# Substitutions in a minibinder against a Dehalococcoides MarR regulator

The target is a MarR-family transcriptional regulator from Dehalococcoides, possibly one domain of it: MSPIYIERTHMTTEKCFENAKSILVSDILGLIQKLYTEALVVPQGLLETEITMPQLRVLLLLRLNGPLSMGVISRKLCIGLATLTGIVDRLVRQGFVERETPPDNRRVVICHLTGKGISHYESLWQFTTDKIAELLDGVDNEGLSVIRNGFCILEKSAASKSAAIENTNRI

The starting binder is: PSLDEVLDAFISDLVNPEGRGYTFKDFKQAIIDYPKENGASEERIRFVVNFGLFEMLLVATDQEKLNEFKKLMRELVSEQ

This is the structural model for those sequences.
């Protein structure tokens, strides 16, 4: 008999005072896990690509921010510049990324996605997006509104925690 | 190599990009194909792949969340 839920076994005895909120949170986490194991799909495009996780992180960053210098990428990903150079070399070899040195500042190397890089990155997600859309297509408008409101609550909670960390009066 | 060793190495590459340089194709073979051939439950494999990959992609820049995920994945694997 296999344990099914990491999240349920992770609930610690330190926080184990019986309250309705803790039980409801555990149920929600269990439903998320069950959805992933039974209804959602593995992102097949991602599983068949020959890129690495560090390479994906560079592609993601460039897709979200557009062109960035090597120094900015290094800082945002918290990796050394020498290590990043090796990662970007592979992405350039695969045709996903290009480097350029601005004529008026040759000390800066700018990286950007190529058209092939953008297309490849987006293809990694298309299968998953399509499967999620299929799942949602089976839900009526009232159900979609409930789901949307649930995600809005989570997004607001996440925004609140980010603001509290940056602008806390605990200083 | 055991499932635990391969999972550990792949997760370790998230934290240290100078690691072995596992691709996602290597991950599929190690996390899906090999355990399936050795009798691991389909439910356990689906959980590791679906939840684990999704978490890694969503939290790749949040070191605290990556550490929590790594701990959870090791616990899942060690229960084999």
């Amino acid at each position: 008999m296999s344990p099914i839920y990491i999240e349920r076994t992770h609930m610690t005895t330190e926080k184990c005072f019986e309250n309705a909120k803790s039980i409801l949170v555990s149920d929600i986490l269990g439903l998320i896990q069950k959805l992933y194991t039974e209804a959602l799909v593995v992102p097949q495009g991602l599983l068949e690509t020959e890129i690495t996780m560090p390479q994906l992180r560079v592609l993601l960053l460039l897709r979200l921010n557009g062109p960035l210098s090597m120094g900015v990428i290094s800082r945002k990903l918290c990796i050394g510049l020498a290590t990043l150079t090796g990662i970007v070399d592979r992405l350039v070899r695969q045709g996903f990324v290009e480097r350029e040195t601005p004529p008026d500042n040759r000390r800066v190397v700018i990286c950007h996605l190529t058209g092939k890089g953008i297309s490849h990155y987006e293809s990694l997600w298309q299968f998953t997006t399509d499967k999620i859309a299929e799942l949602l297509d089976g839900v009526d408008n009232e159900g979609l509104s409930v789901i949307r409101n649930g995600f809005c609550i989570l997004e607001k909670s996440a925004a609140s925690k980010s603001a509290a960390i940056e602008n806390t009066n605990r200083i | 190599p055991s499932l635990d060793e391969v999972l550990d190495a792949f997760i370790s590459d998230l934290v240290n990009p100078e690691g072995r340089g596992y691709t996602f194709k290597d991950f599929k073979q190690a996390i899906i194909d090999y355990p399936k051939e050795n009798g691991a439950s389909e439910e356990r494999i689906r959980f590791v792949v679906n939840f684990g990959l999704f978490e890694m992609l969503l939290v790749a820049t949040d070191q605290e969340k990556l550490n929590e995920f790594k701990k959870l994945m090791r616990e899942l694997v060690s229960e084999q």

All structures and binding outcomes here are computer predictions, not measurements.

## 1. F24R, K71A, E75N

The starting binder is the first template, meaning the best design so far, and its contacts are too uncertain to assign. Which way does binding move with F24R in helix 2, plus K71A and E75N in helix 4?

Downward, in the prediction. The variant's placement is also uncertain, so contacts offer no explanation. The template stays.

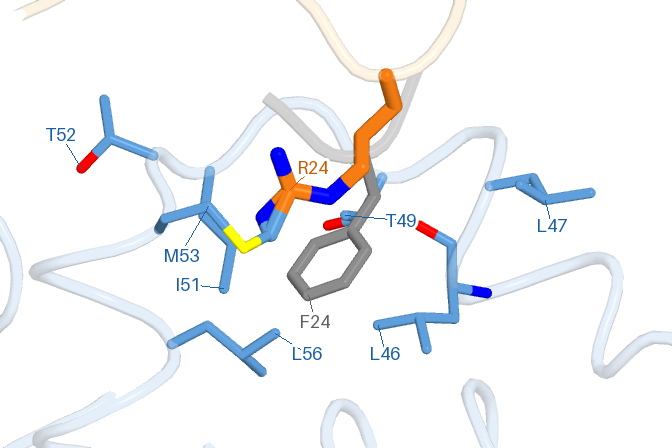
Binder F24R near target L46, L47 and M53, with old side chains gray, new ones orange and target residues blue. Throughout, dashed lines are the polar contacts of just the one model drawn; only those that persist from model to model count as bonds in the text.

## 2. G21T, F24V, F47S

Does the still unplaced binder hold the target more or less avidly with G21T in a loop, F24V in helix 2 and F47S in helix 3?

Less avidly, the model suggests. Again no reliable arrangement emerges to show why, and all three are dropped.

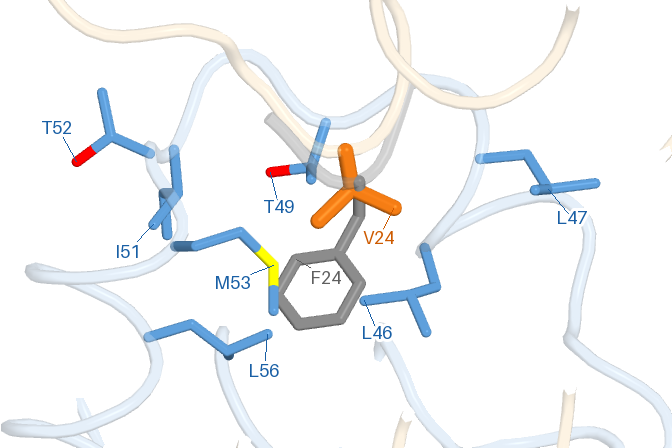
Binder F24V near target L46, L47 and M53.

## 3. F54H, E55K

Binder F54 and E55, in helix 3, have no assignable contacts. Are F54H and E55K a good or bad idea?

A good idea: predicted affinity rises, and this becomes the template. H54 grazes target Y36, V41 and T128, while K55 finds no lasting partner. A smaller, more polar ring may suit this spot, though the charge reversal could also matter.

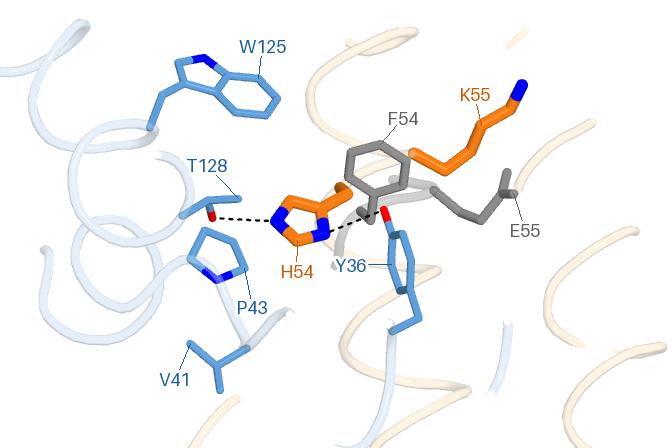
Binder F54H and E55K near target Y36, V41 and T128.

## 4. F24L, K25N

In helix 2, binder F24 rests against target L46, T49, T52, M53 and L56, with a backbone hydrogen bond to I51. Binder K25 forms a salt bridge with target E50. Where do F24L and K25N take binding?

Sharply upward, as modelled, and both are kept. L24 sits against target L47 and M53, and N25 brushes L47. Binder L14 now meets target R57, binder V15 meets target I79, and binder R20 gains a backbone hydrogen bond to target T52, while binder P17, E18 and T23 each lose a contact. Leucine may let the binder settle better on this hydrophobic patch, but neither substitution is tested alone.

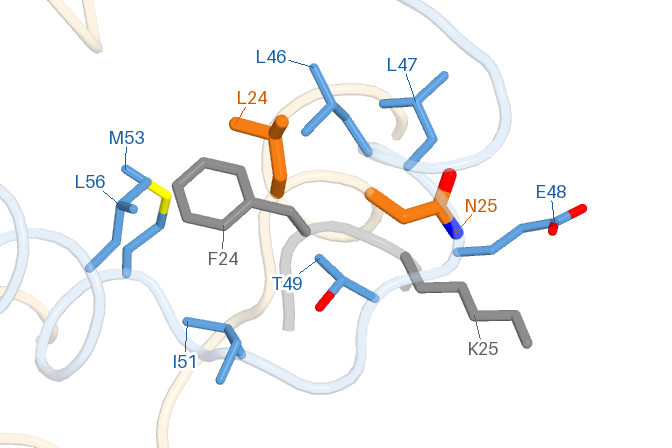
Binder F24L and K25N near target L46, L47 and M53.

## 5. R44N, F51Q, L66V

In helix 3, binder R44 skims target Q33 and binder F51 leans on target Y36. Binder L66, in helix 4, just reaches target R57. Do R44N, F51Q and L66V bind more or less avidly?

Far less avidly, by prediction, and the template stays. The binder loses its defined position. Replacing the ring against target Y36 with a polar amide is one plausible cause among the three.

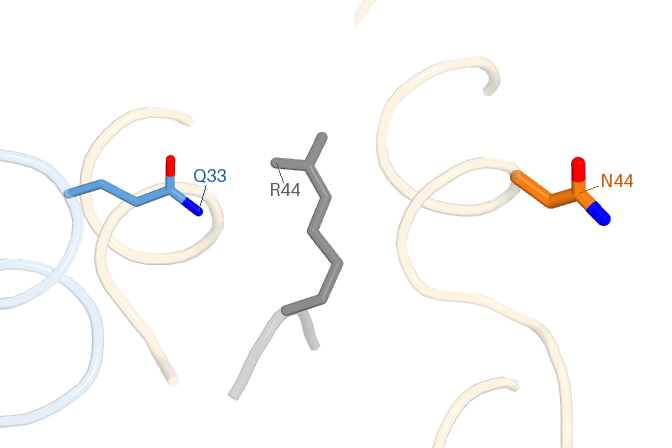
Binder R44N near target Q33, with the variant laid onto the earlier design's pose.

## 6. P35L, L58S, E79K

Binder P35, L58 and E79, in helices 2, 3 and 4, make no persistent target contact. Good idea or bad: P35L, L58S and E79K?

Good, since computed affinity rises, and all three join the template. The new residues also stay off the target, while contacts fade between binder F47 and target T37, and between binder H54 and target L40. The contacts do not explain the gain.

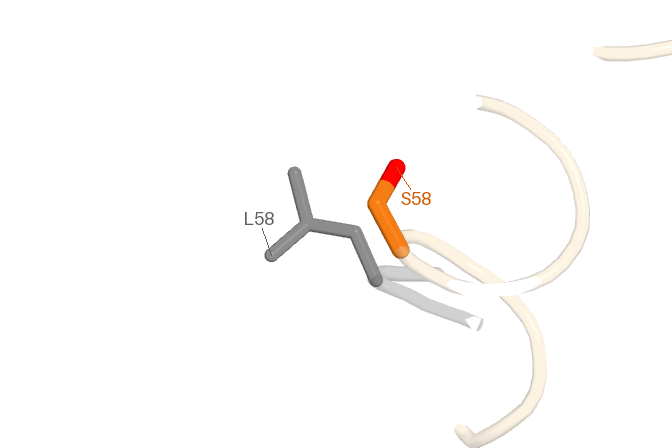
Binder L58S, with no target residue close enough to draw.

## 7. N25W, F47N

Binder N25 lies against target L47, and binder F47 against target Q33. In which direction do N25W and F47N push binding?

Predicted binding hardly moves, so the template stays. W25 only brushes target L47, N47 grazes target T37, and binder L24 adds target L46. Both positions seem tolerant, unless opposing effects cancel.

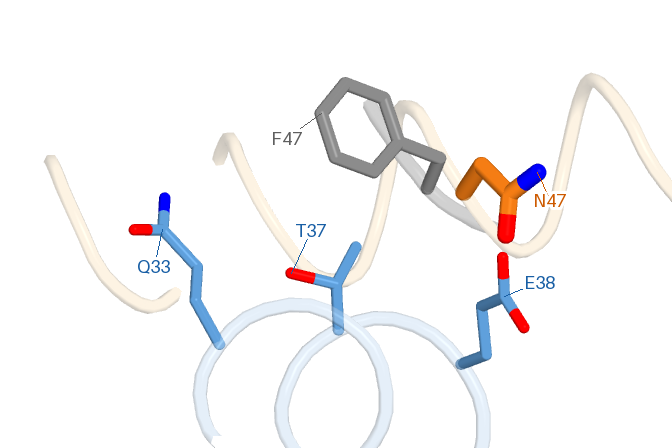
Binder F47N near target Q33, T37 and E38.

## 8. N50Y, H54Y

In helix 3, binder N50 hydrogen-bonds to the backbone of target Y36 and touches V41. Binder H54 nestles against target Y36 and V42. Does the N50Y, H54Y variant bind more or less avidly?

Much less avidly, in the model, and it is set aside. Y50 touches target V41 and V42 but loses the hydrogen bond, and Y54 moves to target W125. Binder L24 adds target L46 and L56. Two tyrosines are probably too bulky for a site that suits compact polar groups.

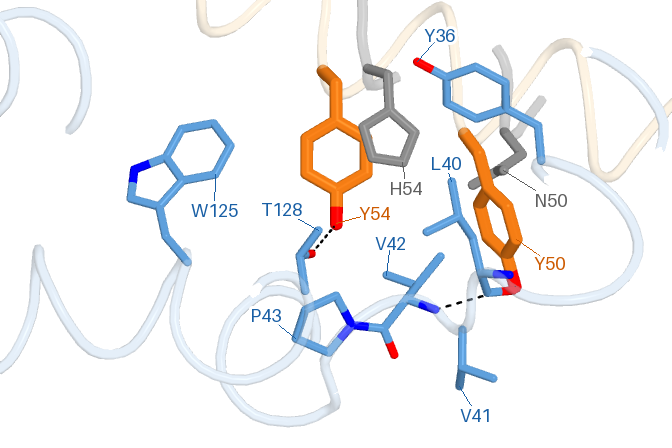
Binder N50Y and H54Y near target Y36, V41, V42 and W125.

## 9. L14I, F47L

Binder L14, in helix 1, presses on target M53 and R57, with a backbone hydrogen bond to R57. Binder F47 touches target Q33. Are L14I and F47L good or bad for binding?

Neither, really: expected binding holds steady, and the template remains. I14 keeps both neighbors without the hydrogen bond, L47 leaves the target, and binder F51 picks up target T37. Hydrophobic packing may be what counts at binder position 14.

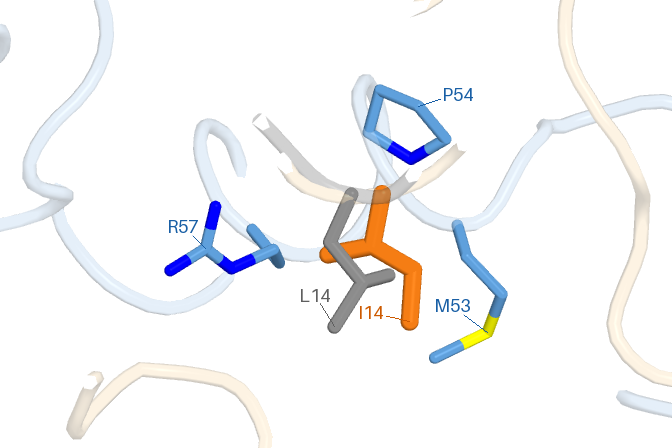
Binder L14I near target M53, P54 and R57.

## 10. L24M, L57S

Binder L24 contacts target L47 and M53, and binder L57, in helix 3, contacts target L46. Which way does binding go with L24M and L57S?

Steeply downward, by prediction, so neither is kept. M24 retains its partners and adds target L46, while S57 trades L46 for target W125. Binder P17 reaches target I87, and binder E43 nears the similarly charged target E38. Losing leucine's hydrophobic bulk at 57 is a likely cost, though not an isolated one.

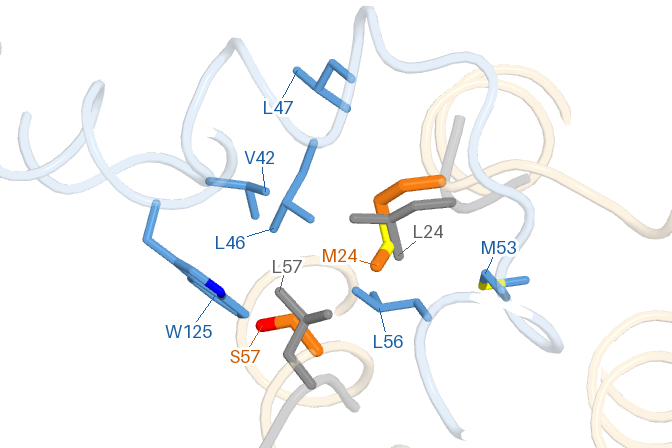
Binder L24M and L57S near target L46, L47, M53 and W125.

## 11. P17I, F51I

Binder P17, in a loop, sits against target P54 and T83, and binder F51 lightly touches target Y36. Do P17I and F51I give more or less avid binding?

Far less avid, as computed, and the template stays. No dependable placement survives. Proline's rigidity may shape the loop, but this is also the second such collapse involving binder F51.

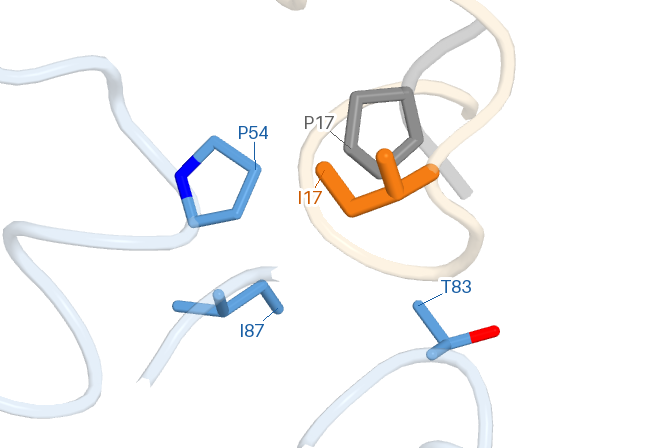
Binder P17I near target P54, T83 and I87.

## 12. E18D, Q80H

Neither binder E18, in a loop, nor Q80, at the chain's end, holds a target contact. Are E18D and Q80H a good idea or a bad one?

A good one: modelled affinity rises, making this the template. Neither new residue engages the target, so the contacts leave the gain unexplained.

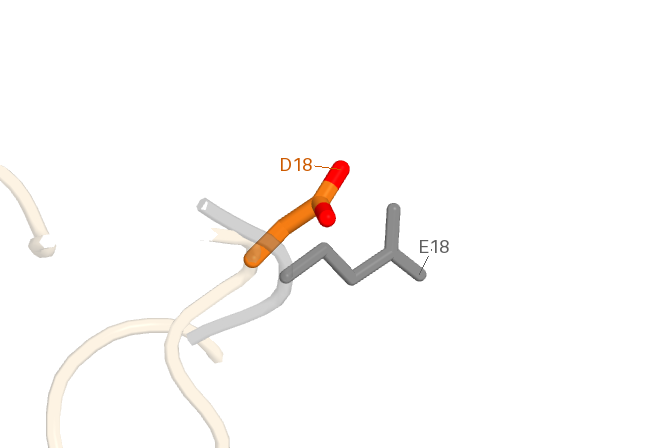
Binder E18D, with no target residue close enough to draw.

## 13. P17G, T61R

Binder P17 rests on target P54 and T83. Binder T61, in the loop after helix 3, fits against target R57, L60 and L77. Where do P17G and T61R send binding?

Far downward, in the prediction, and both are dropped. The binder can no longer be placed reliably. Glycine may loosen the loop, and arginine could crowd or repel target R57.

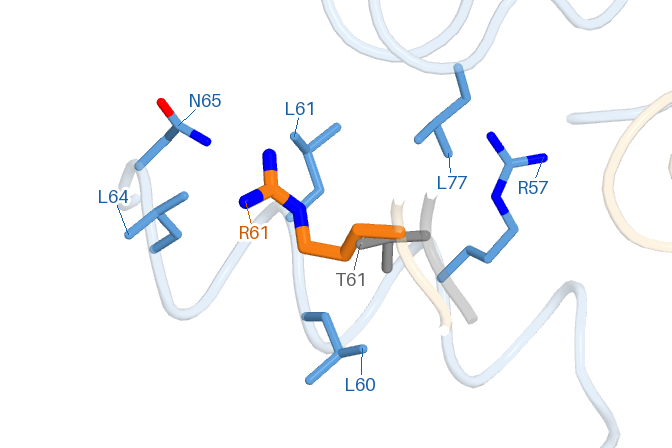
Binder T61R near target R57, L60 and L77.

## 14. R46L, L57F

In helix 3, binder R46 lies along target T37, and binder L57 against target V42 and L46. Is binding more or less avid with R46L and L57F?

Much less avid, the model indicates, and the template stands. L46 on the binder only skims target T37, and F57 touches target L46 and W125. Despite new contacts from binder L24 and N50, binder V15, R20 and T23 lose their holds on target C78, T52 and E50. Serine and phenylalanine at 57 both accompany large losses, suggesting that leucine's size fits best, though neither is tried alone.

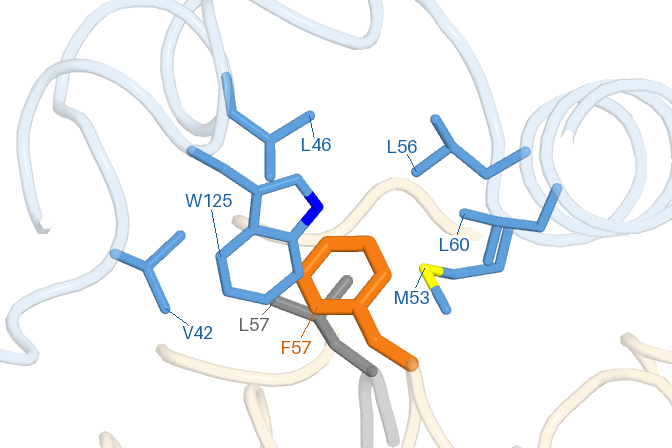
Binder L57F near target V42, L46 and W125.

## 15. P17L, M56R

Binder P17 touches target P54 and T83, and binder M56, in helix 3, grazes target M53. Good idea or bad: P17L with M56R?

Bad: predicted binding plunges, and the template stays. The binder's position again becomes uncertain. Isoleucine, glycine and leucine at 17 all share this result, which points to a need for proline, although each comes with another substitution.

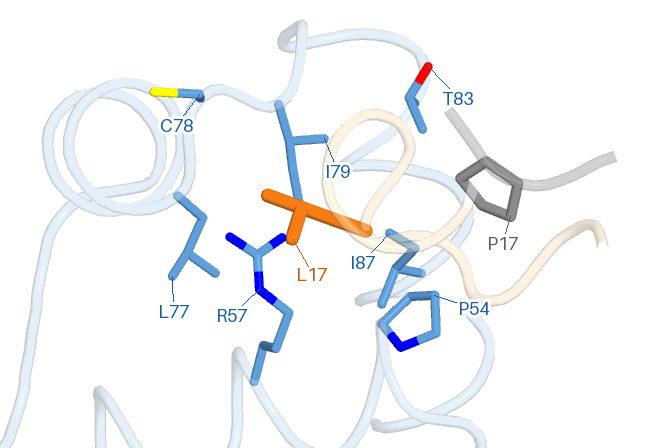
Binder P17L near target P54 and T83, with the variant laid onto the earlier design's pose.

## 16. L14E, N67D

Binder L14 packs against target M53 and R57, with its backbone hydrogen bond to R57. Binder N67, in helix 4, has no stable partner. Which direction does binding take with L14E and N67D?

Downward, as modelled, so neither is kept. Neither acid holds a target contact, and the binder shifts. Binder V15 leaves target C78, and binder P17 leaves target P54 and T83, while binder F10, L24 and F27 gain contacts. Glutamate apparently cannot replace hydrophobic packing, even near an arginine.

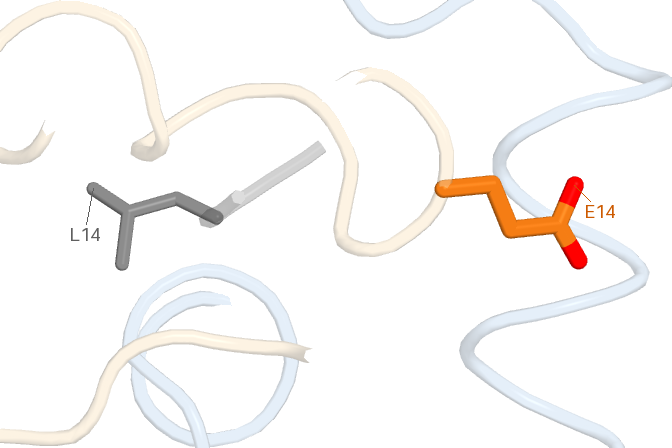
Binder L14E, with the old binder laid onto the new pose and no target residue close enough to draw.

## 17. L14E, H54F

Binder L14 sits on target M53 and R57, and binder H54 against target Y36, L40, V41 and V42. Does L14E with H54F bind more or less avidly?

Less avidly, by prediction, and the template remains. F54 keeps histidine's partners and adds target T128, but E14 disengages. The binder shifts, gaining contacts through its L57 and Q63 and losing the same V15 and P17 contacts as in trial 16. That repetition implicates the shared L14E.

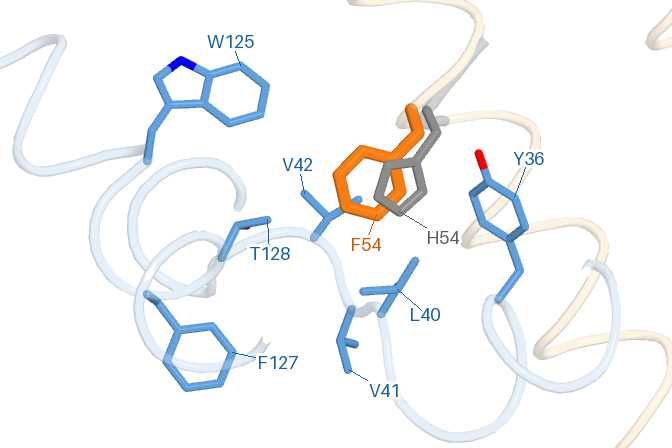
Binder H54F near target Y36, L40, V41, V42 and T128.

## 18. N25E, R46Q

Binder N25 touches target L47, and binder R46 touches target T37. Are N25E and R46Q good or bad for binding?

Bad, with a large computed drop, and neither is kept. E25 only brushes target L47, while Q46 still meets target T37. Binder V15, R20 and L57 lose their contacts with target C78, T52 and V42. The first two losses also accompany R46L, so arginine's length or charge may help seat the binder. The added acid could contribute too.

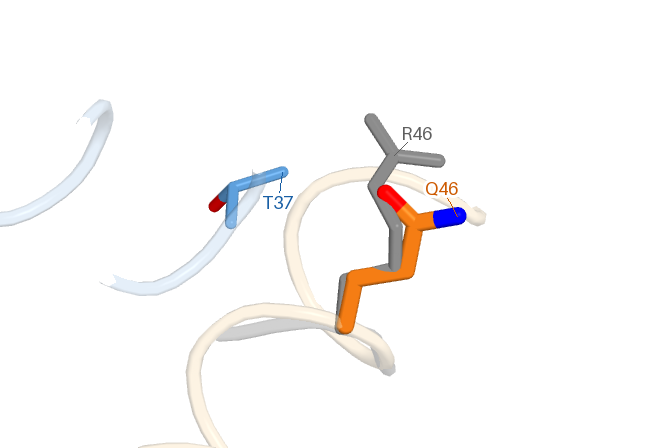
Binder R46Q near target T37.

## What this target wants

The best design overall comes from trial 12 and carries the substitutions of trials 3, 4, 6 and 12. It has a confidently modelled interface and is predicted to bind far better than the start.

Its sequence is: PSLDEVLDAFISDLVNPDGRGYTLNDFKQAIIDYLKENGASEERIRFVVNFGLHKMLSVATDQEKLNEFKKLMRELVSKH

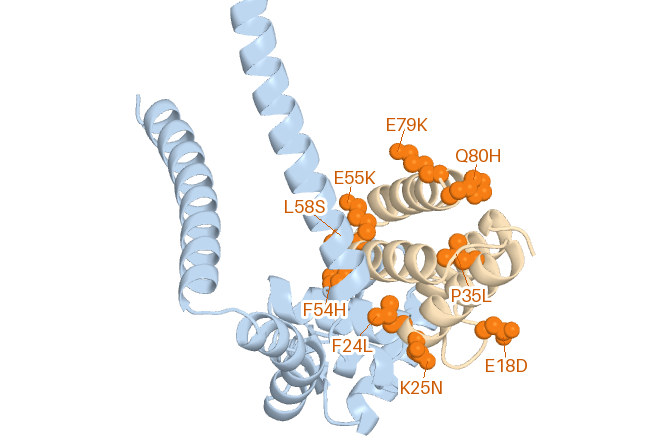
The final complex, with the target pale blue, the binder pale orange and side chains that differ from the start as orange spheres.

Every trial combines substitutions, so preferences at single positions are inferences. Along the binder's helix 1, the next loop and the start of helix 2, the predictions favor hydrophobic packing. That means leucine or isoleucine at 14 against target M53 and R57, proline at 17 against target P54 and T83, and leucine at 24 against target L46, L47 and M53. Binder V15 adds packing on target C78 and I79, while binder R20 and Y22 make backbone hydrogen bonds with target T52 and M53.

On binder helix 3, they favor arginine at 46 beside target T37, asparagine at 50 bonding to the backbone of target Y36, and phenylalanine at 51 against that tyrosine. Histidine suits binder position 54, among target Y36 and L40 to V42, and leucine suits 57, against target V42 and L46. Just beyond, threonine at 61 fits against target R57, L60 and L77.

Binder positions 25 and 47 appear more forgiving, though the variants with E25 or S47 fare worse. The predictions weigh against glutamate at binder position 14, paired tyrosines at 50 and 54, a much smaller or larger side chain at 57, and replacing binder P17, R46 or F51.